Nanobody design against an Actinomycetaceae DNA primase

Target, DNA primase from Actinomycetaceae (possibly a single domain): MRATFPGVPLEMVRAPRWVRRVGKRPVRVNGRAASSTSPGTWATFAEVAASDWGSGFGFMLGDGFACVDLDNAVNEAGCVKLWAREVLELLPGGLVERSMSGTGLHVYGKYKERPGACFAWGDGRIEFYSRARFIAMTGDFLNEVETLPDFKGGGFEWEFLLA

Starting nanobody, numbered sequentially along the chain: QVQLQESGGGLVQAGGSLRVSCAASGRTLRDYTMAWFRQAPGKEREFLAAMFNGSNINYGDSVRGRFTISRDYAKNSVDLQLDGLRPEDTAVYYCAAALFLPPGRPEDEYSYWGQGTQVTVSS

A model of the two together, with the target as the first chain:
Amino acid sequence: MRATFPGVPLEMVRAPRWVRRVGKRPVRVNGRAASSTSPGTWATFAEVAASDWGSGFGFMLGDGFACVDLDNAVNEAGCVKLWAREVLELLPGGLVERSMSGTGLHVYGKYKERPGACFAWGDGRIEFYSRARFIAMTGDFLNEVETLPDFKGGGFEWEFLLA
Amino acid sequence: QVQLQESGGGLVQAGGSLRVSCAASGRTLRDYTMAWFRQAPGKEREFLAAMFNGSNINYGDSVRGRFTISRDYAKNSVDLQLDGLRPEDTAVYYCAAALFLPPGRPEDEYSYWGQGTQVTVSS
């Protein structure tokens, strides 16, 4: 059976923003390099699901798709750290995914395109991306969502990201 | 911003049943573990049950088989069905919630607590 990606919201599935990946490196469905700034290198979900190239899937942010990347957010027991749970409370309804390393979290939602941001928080790091950025997706989701939330409404925007 | 309110407590005879409910307000608690604890006078607070979803449920040993936790995600609530009640089940029953917490973690890891509802079991 070819790889499936349960838990991916329909709005993401329908977006032609998919690639394969080799580790954290994006590749096209034919194995050639893909670029987060060259949409011609991306594919539909059906096309990446049919491809055997690489070790998994990636998604290209932009056009309202955004991701908050929480680094060092999960302890060795596999529990989400307190500081990370506090950040997640500012991102209600976000689709939460464990990263490839198992110590980080990807939180998917909707936000306008803007330059990325990166800053220390707790004993980890928060990164925000909403354009021209590859995210290595693992499919290791902590929750289920049907619709990605607008991050604007969660309080996160006014505290730190737009300073 | 998250508020929890228990209801359904009261007086019941030994051997009887009661259903306590916890309604959450302020936000949808779909991604929270919701839990029930109780505390009788002069005793430590006791874990009863916790639930993230239908596949992630944990019960305390003293109530396993007699109490059943369930959630109604549309109503943003968690219930505890109390069956086969005994006088020693007399206590204040508390609802608690924490975001992305595995069921069965200690009480000090819960972020939100209700005010409690009294359950009294007469002999």
């Amino acid at each position: 059976m070819r790889a499936t990606f349960p838990g991916v919201p329909l709005e993401m599935v329908r977006a032609p923003r998919w690639v394969r990946r080799v580790g954290k490196r994006p590749v096209r469905v034919n194995g050639r390099a893909a670029s987060s700034t060259s949409p011609g290198t991306w594919a539909t979900f059906a096309e990446v699901a049919a491809s055997d190239w690489g070790s998994g899937f990636g998604f290209m942010l932009g056009d309202g798709f955004a991701c908050v990347d929480l680094d060092n957010a999960v302890n060795e027991a596999g529990c989400v750290k307190l500081w990370a749970r506090e950040v997640l409370e500012l991102l209600p309804g976000g689709l939460v995914e464990r990263s490839m390393s198992g110590t980080g979290l990807h939180v998917y939602g909707k936000y306008k395109e803007r330059p990325g941001a990166c800053f220390a928080w707790g004993d980890g790091r928060i990164e925000f991306y909403s354009r021209a950025r590859f995210i290595a997706m693992t499919g290791d989701f902590l929750n289920e969502v049907e619709t990605l939330p607008d991050f604007k409404g969660g309080g996160f925007e006014w505290e730190f990201l737009l300073a | 911003q998250v508020q929890l309110q228990e209801s359904g407590g009261g007086l019941v005879q030994a051997g009887g049943s009661l259903r306590v409910s916890c309604a959450a307000s302020g936000r949808t608690l779909r991604d929270y573990t919701m839990a029930w604890f109780r505390q009788a006078p002069g005793k430590e607070r006791e874990f009863l049950a916790a639930m993230f979803n239908g596949s992630n449920i944990n019960y305390g040993d003293s109530v396993r088989g007699r109490f059943t936790i369930s959630r109604d995600y549309a109503k943003n609530s968690v219930d505890l069905q109390l069956d086969g009640l005994r006088p020693e089940d007399t206590a204040v029953y508390y609802c608690a919630a924490a975001l992305f917490l595995p069921p069965g973690r200690p009480e000090d890891e819960y972020s939100y607590w209700g005010q409690g509802t009294q359950v009294t079991v007469s002999s």

Each effect described here is computed from a predicted interface, so neither structures nor outcomes are measurements.

1. Pro106→Lys, in the binder's CDR3, greatly underperforms the starting sequence in silico. Pro106 has no consistent contact with the target, yet the lysine variant cannot be placed reliably, so lost contacts do not explain the result. The rigid proline may help hold the loop in shape. The starting nanobody remains the parent sequence.

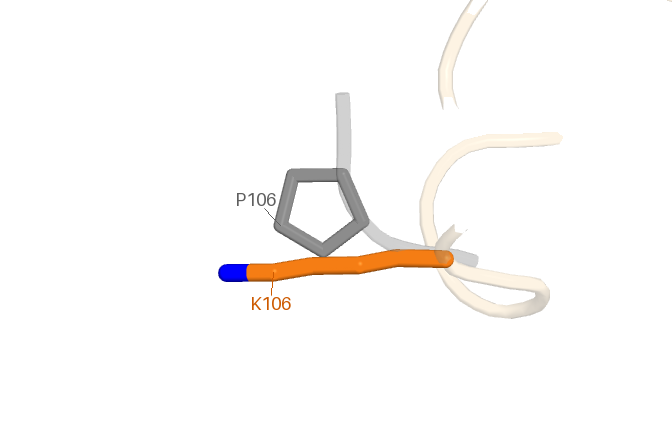
Pro106→Lys, with no target residue near enough to draw; close-ups show the old side chain in gray, the new one in orange and any target residues in blue. These views use one predicted model apiece and draw its polar contacts as dashes; only those that persist from model to model count as bonds in the text.

2. Ala98→Val, in CDR3, is expected to enhance affinity. Both side chains only graze Arg85, on a target helix, but the binder's Leu101 now packs against that arginine. The branched valine may steady the loop in a shape that brings Leu101 into place. Val98 becomes part of the parent sequence.

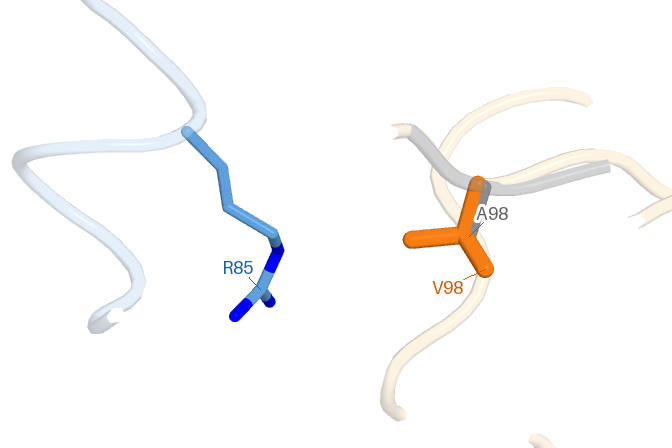
Ala98→Val beside target Arg85.

3. With Leu99→Thr, in CDR3, predicted affinity decreases sharply. Leu99 rests against the target's helical residues Leu88 and Glu89, whereas the threonine variant has no dependable binding geometry. A shorter, more polar side chain probably covers this patch poorly. Leu99 stays.

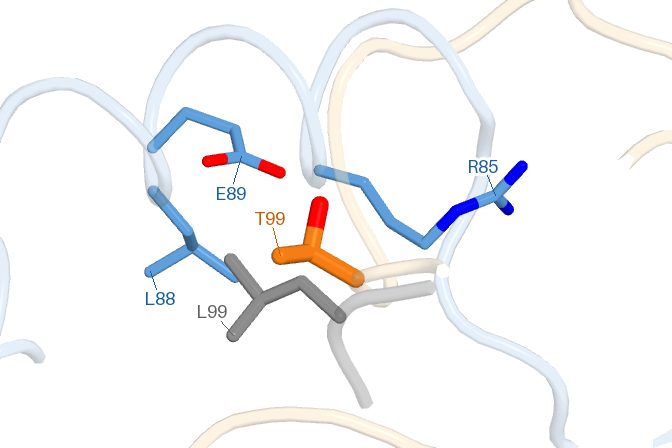
Leu99→Thr overlaid on the parent pose, with target Arg85, Leu88 and Glu89.

4. Leu101→Arg, also in CDR3, ranks far lower than the parent sequence. Leucine packs against target Cys79 and Arg85; with arginine, the binder's placement becomes uncertain. The edit puts a positive charge beside the target's own, so repulsion may add to the loss of nonpolar fit. It is dropped.

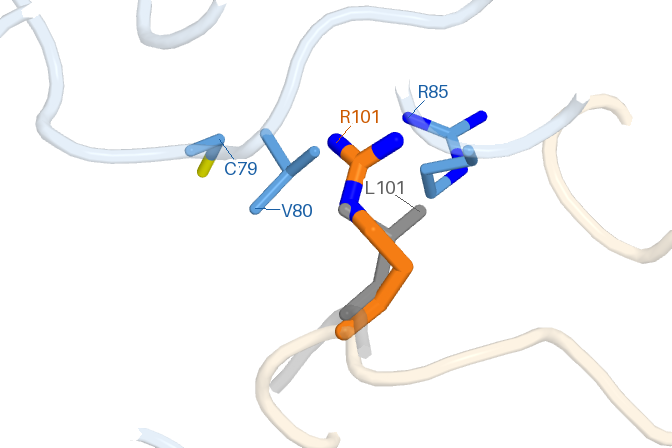
Leu101→Arg overlaid on the parent pose, with target Cys79, Val80 and Arg85.

5. For Arg30→Lys with Tyr32→Arg, both in CDR1, the predicted effect is strongly negative. In the parent, Arg30 just brushes target Glu144, while Tyr32 hydrogen-bonds to target Glu89 and packs against it. No convincing complex emerges for this design, even though arginine could in principle pair with glutamate. Losing the tyrosine is a plausible cause, but the design does not separate the edits, and the pair is discarded.

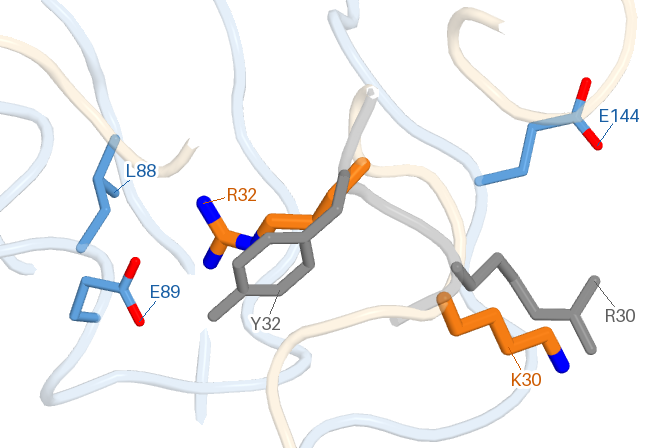
Tyr32→Arg and Arg30→Lys overlaid on the parent pose, with target Leu88, Glu89 and Glu144.

6. Leu99→Arg is expected to reduce affinity substantially. Leucine's packing against target Leu88 and Glu89 gives way to a poorly defined complex. A charge opposite to that of the glutamate appears to be no substitute for a well-fitting nonpolar side chain, and the parent sequence keeps leucine.

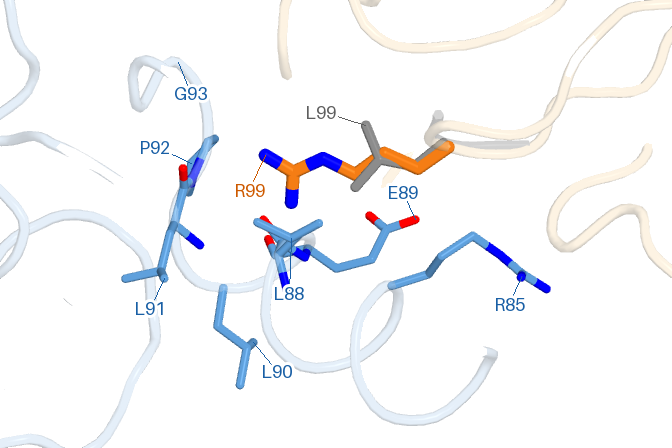
Leu99→Arg overlaid on the parent pose, with target Arg85 and Leu88 through Gly93.

7. Leu101→Phe underperforms by a wide margin in silico. Leucine lies against target Cys79 and Arg85, but the phenylalanine variant finds no well-supported position. Both residues are hydrophobic, which suggests that size and shape also matter here. The edit is not kept.

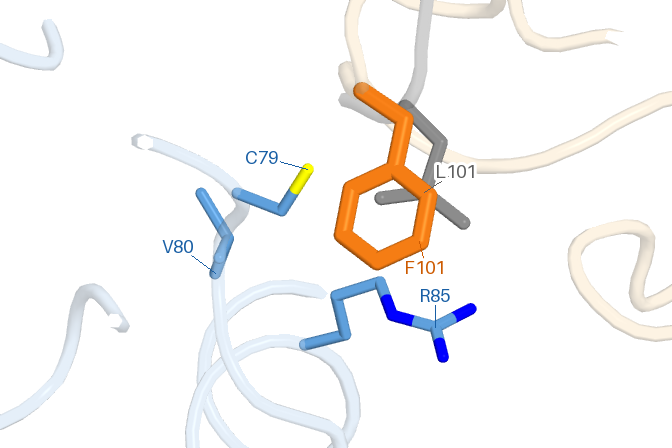
Leu101→Phe with target Cys79, Val80 and Arg85.

8. Combining Arg30→Tyr and Tyr32→Glu makes predicted affinity decrease steeply. The edits replace a residue that lightly touches target Glu144 and one that hydrogen-bonds to target Glu89, and the resulting model is too uncertain to assign contacts. The new glutamate may be repelled by Glu89, although Tyr30 could share responsibility. Neither edit is retained.

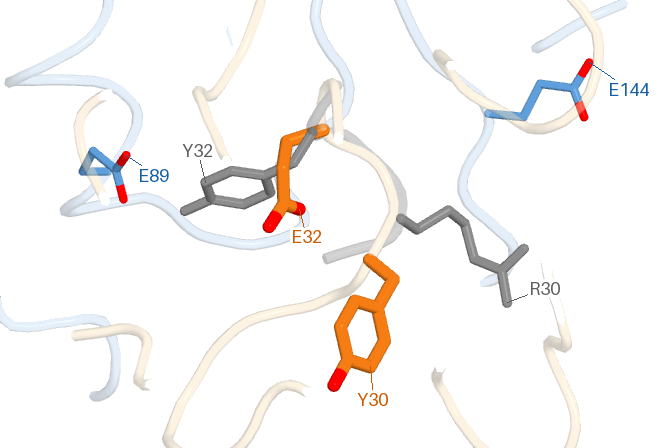
Arg30→Tyr and Tyr32→Glu overlaid on the parent pose, with target Glu89 and Glu144.

9. Arg105→Glu, in CDR3, ranks lower than the parent sequence. Arginine makes a glancing contact with Cys79 in a target loop, and glutamate has no lasting partner. The binder's Glu109 gains a salt bridge to target Arg85, but this apparently does not offset the cost of the edit. A new salt bridge is thus no guarantee of a better design, and Arg105 stays.

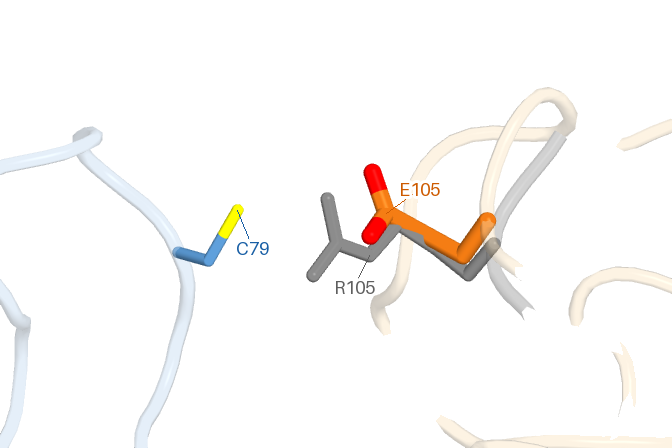
Arg105→Glu near target Cys79.

10. The predicted effect of Leu101→Trp is strongly negative. Where leucine meets target Cys79 and Arg85, the tryptophan variant yields no trustworthy arrangement. Its large, rigid rings may fit this spot poorly, in keeping with the phenylalanine result. The parent sequence is unchanged.

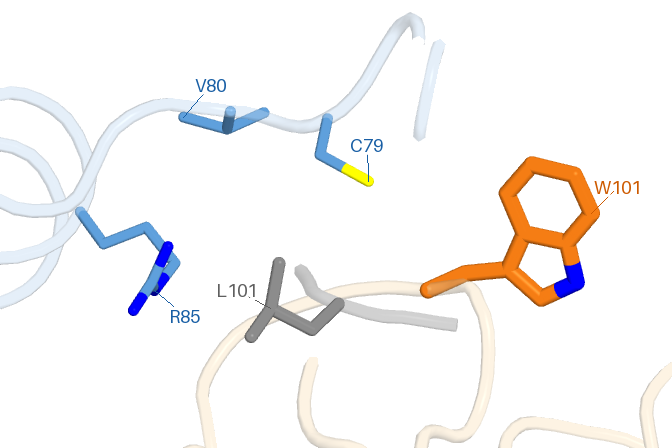
Leu101→Trp overlaid on the parent pose, with target Cys79, Val80 and Arg85.

11. Thr28→Ser, in CDR1, outperforms the parent sequence in silico. Neither residue holds a contact with the target, so the interface offers no direct explanation. Removing a methyl group while keeping the hydroxyl might ease the loop's conformation next to the binder's Arg27, which forms a salt bridge with target Glu89 and hydrogen-bonds to its backbone. Ser28 is carried forward with Val98.

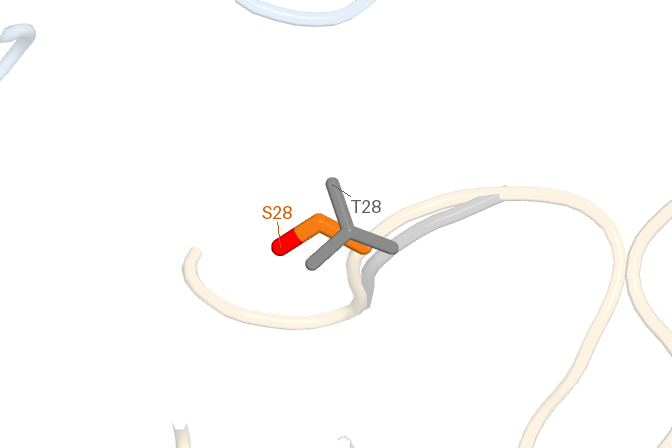
Thr28→Ser, with no target residue close enough to show.

12. Phe100→Leu together with Leu101→Asn, in CDR3, is expected to reduce affinity greatly. Phe100 spans the target's helical Leu88, strand residue Val96 and loop residues Leu142 and Asn143; the smaller leucine reaches only Val96 and Leu142. Asn101 exchanges leucine's packing against target Arg85 for contact with Cys79 and a hydrogen bond to the backbone of Val80. The binder's Tyr32 also stops packing against target Glu89. A looser fit along the helix may outweigh the new hydrogen bond, though each edit's share is unknown. Both are dropped.

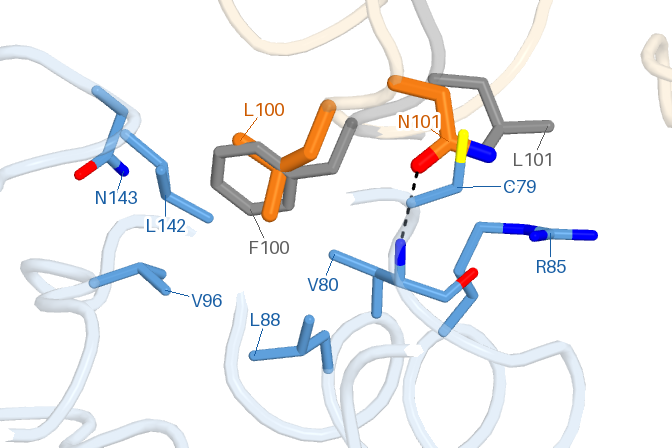
Phe100→Leu and Leu101→Asn with target Cys79, Val80, Arg85, Leu88, Val96, Leu142 and Asn143.

13. Leu101→Trp, now made in the parent sequence containing Ser28, ranks far lower. Leucine packs against target Arg85 in this parent, while tryptophan maintains no contact with the target. The same outcome in both backgrounds supports the inference that a bulky ring is ill-suited here. Leu101 remains.

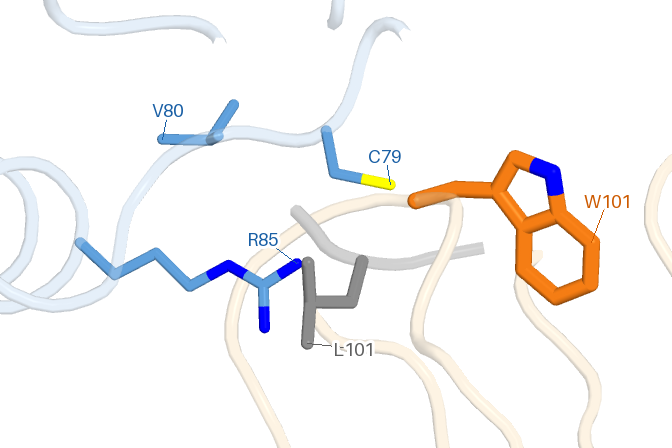
Leu101→Trp with target Cys79, Val80 and Arg85.

14. With Leu101→Val and Ser111→Tyr, both in CDR3, predicted affinity decreases markedly. In the parent, target Arg85 packs against Leu101 and is only skimmed by Ser111; after the edits, the binder has no clear placement. Valine may be too short, or tyrosine may crowd the arginine, and this design cannot distinguish the two. Neither edit is adopted.

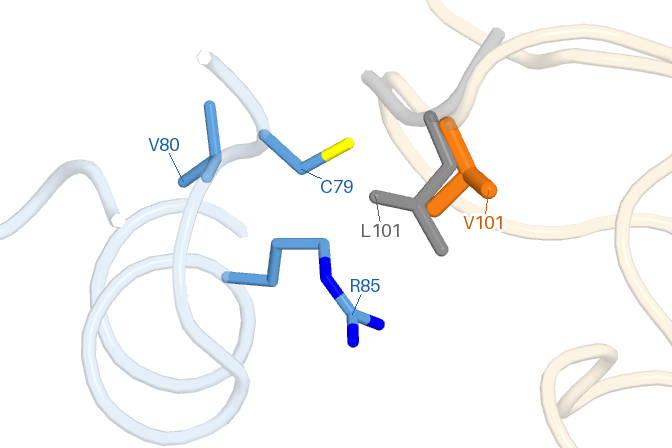
Leu101→Val overlaid on the parent pose, with target Cys79, Val80 and Arg85.

15. For Arg30→Lys in CDR1 with Pro103→Ala in CDR3, the predicted effect is positive. Arg30 has no persistent target contact in this parent, whereas lysine donates a hydrogen bond to the backbone of Glu144 in a target loop. Position 103 has no regular partner before or after. The new bond is a plausible contributor, but alanine could also help by relaxing CDR3, so neither edit can be credited alone. Both enter the parent sequence. That Lys30 is accommodated here also points toward Tyr32→Arg as the likelier problem in design 5.

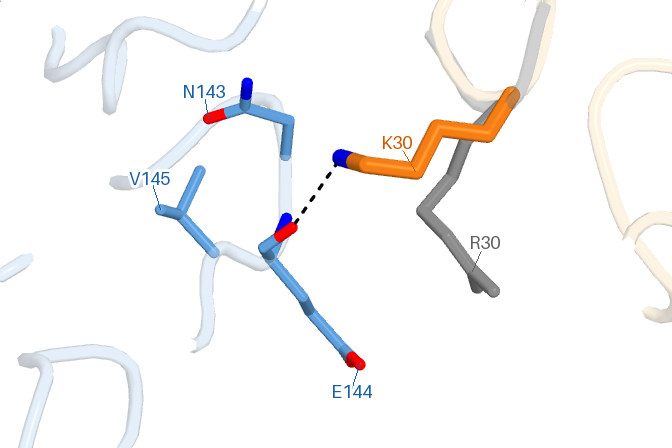
Arg30→Lys with target Asn143, Glu144 and Val145.

16. Tyr112→Phe, in CDR3, heavily underperforms the parent sequence in silico. The ring still packs against target Glu89, but the hydrogen bond to that residue disappears. Because the edit removes only a hydroxyl group, it gives unusually clean evidence that this bond matters in the modelled complex. Tyr112 is retained.

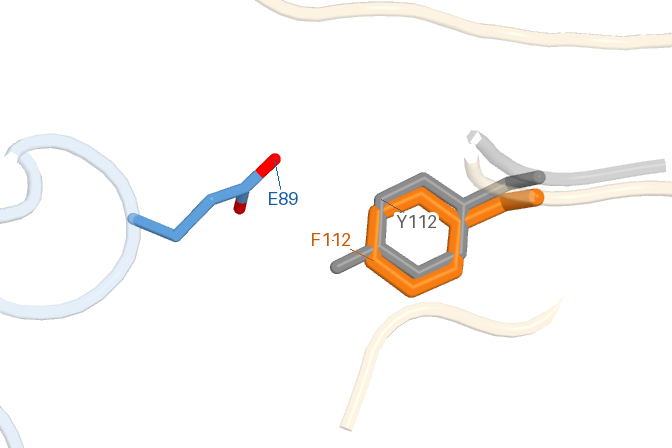
Tyr112→Phe beside target Glu89.

17. Phe100→Thr is expected to reduce affinity severely. Phenylalanine contacts target Leu88, Val96, Leu142 and Asn143, while the threonine variant settles into no credible binding mode. A small polar side chain probably cannot cover this largely hydrophobic patch, which even leucine reaches only in part in design 12. Phe100 stays.

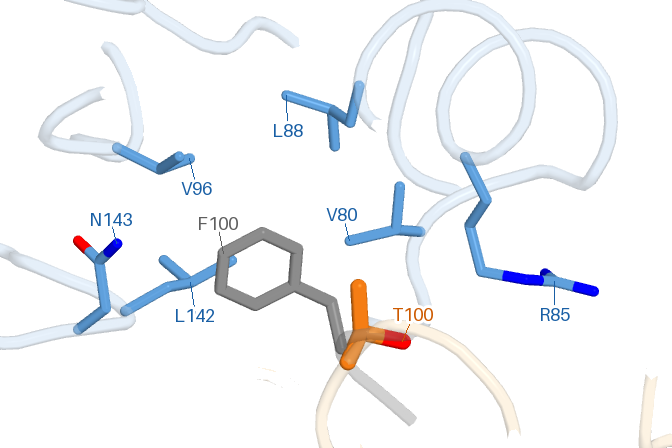
Phe100→Thr overlaid on the parent pose, with target residues including Leu88, Val96, Leu142 and Asn143.

18. Tyr32→Asn paired with Leu99→Phe ranks far lower than the parent sequence. Both original residues pack against target Glu89, with Tyr32 adding a hydrogen bond and Leu99 also reaching target Leu88. The edited binder cannot be positioned with any certainty. Asparagine may fall short of the glutamate and phenylalanine may crowd the helix, but their effects are not separated. The parent sequence stands.

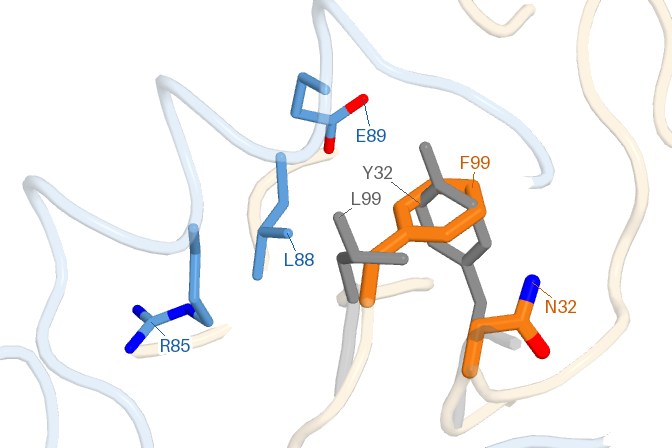
Leu99→Phe and Tyr32→Asn overlaid on the parent pose, with target Arg85, Leu88 and Glu89.

The best overall is design 15, which carries Thr28→Ser, Arg30→Lys, Ala98→Val and Pro103→Ala. It ranks far higher than the starting nanobody, and its interface is predicted with confidence.

Final sequence: QVQLQESGGGLVQAGGSLRVSCAASGRSLKDYTMAWFRQAPGKEREFLAAMFNGSNINYGDSVRGRFTISRDYAKNSVDLQLDGLRPEDTAVYYCAAVLFLPAGRPEDEYSYWGQGTQVTVSS

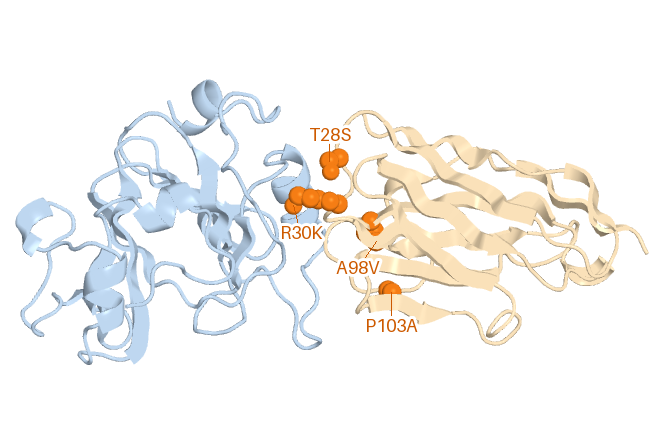
The whole final complex, with the target in pale blue, the binder in pale orange and side chains that differ from the start as orange spheres.

Against this target, the predictions favor a binder that surrounds the helical Glu89 and covers the hydrophobic patch beside it. The binder's Arg27 supplies a salt bridge to that glutamate, while Tyr32 and Tyr112 each offer a ring for packing and a hydrogen bond. In CDR3, the favored side chains are leucine at 99 against target Leu88 and Glu89, phenylalanine at 100 across target Leu88, Val96, Leu142 and Asn143, and leucine at 101 against target Cys79 and Arg85.

Around this core, the best model has polar binder residues facing a target loop, with Asp31 hydrogen-bonded to Asn143 and Lys30 to the backbone of Glu144. The binder's Val98 lies against target Arg85, and its Pro102 and Arg105 against target Cys79. The predicted gains come from modest substitutions beside the main contacts, some with no direct target partner.

The predictions argue against threonine or arginine at binder position 99, a small polar residue at 100, aromatic rings or arginine at 101, and removal of the Tyr112 hydroxyl. Glutamate at 105 and lysine at 106 are also disfavored, as is replacing Tyr32, although the evidence for that position comes only from paired edits.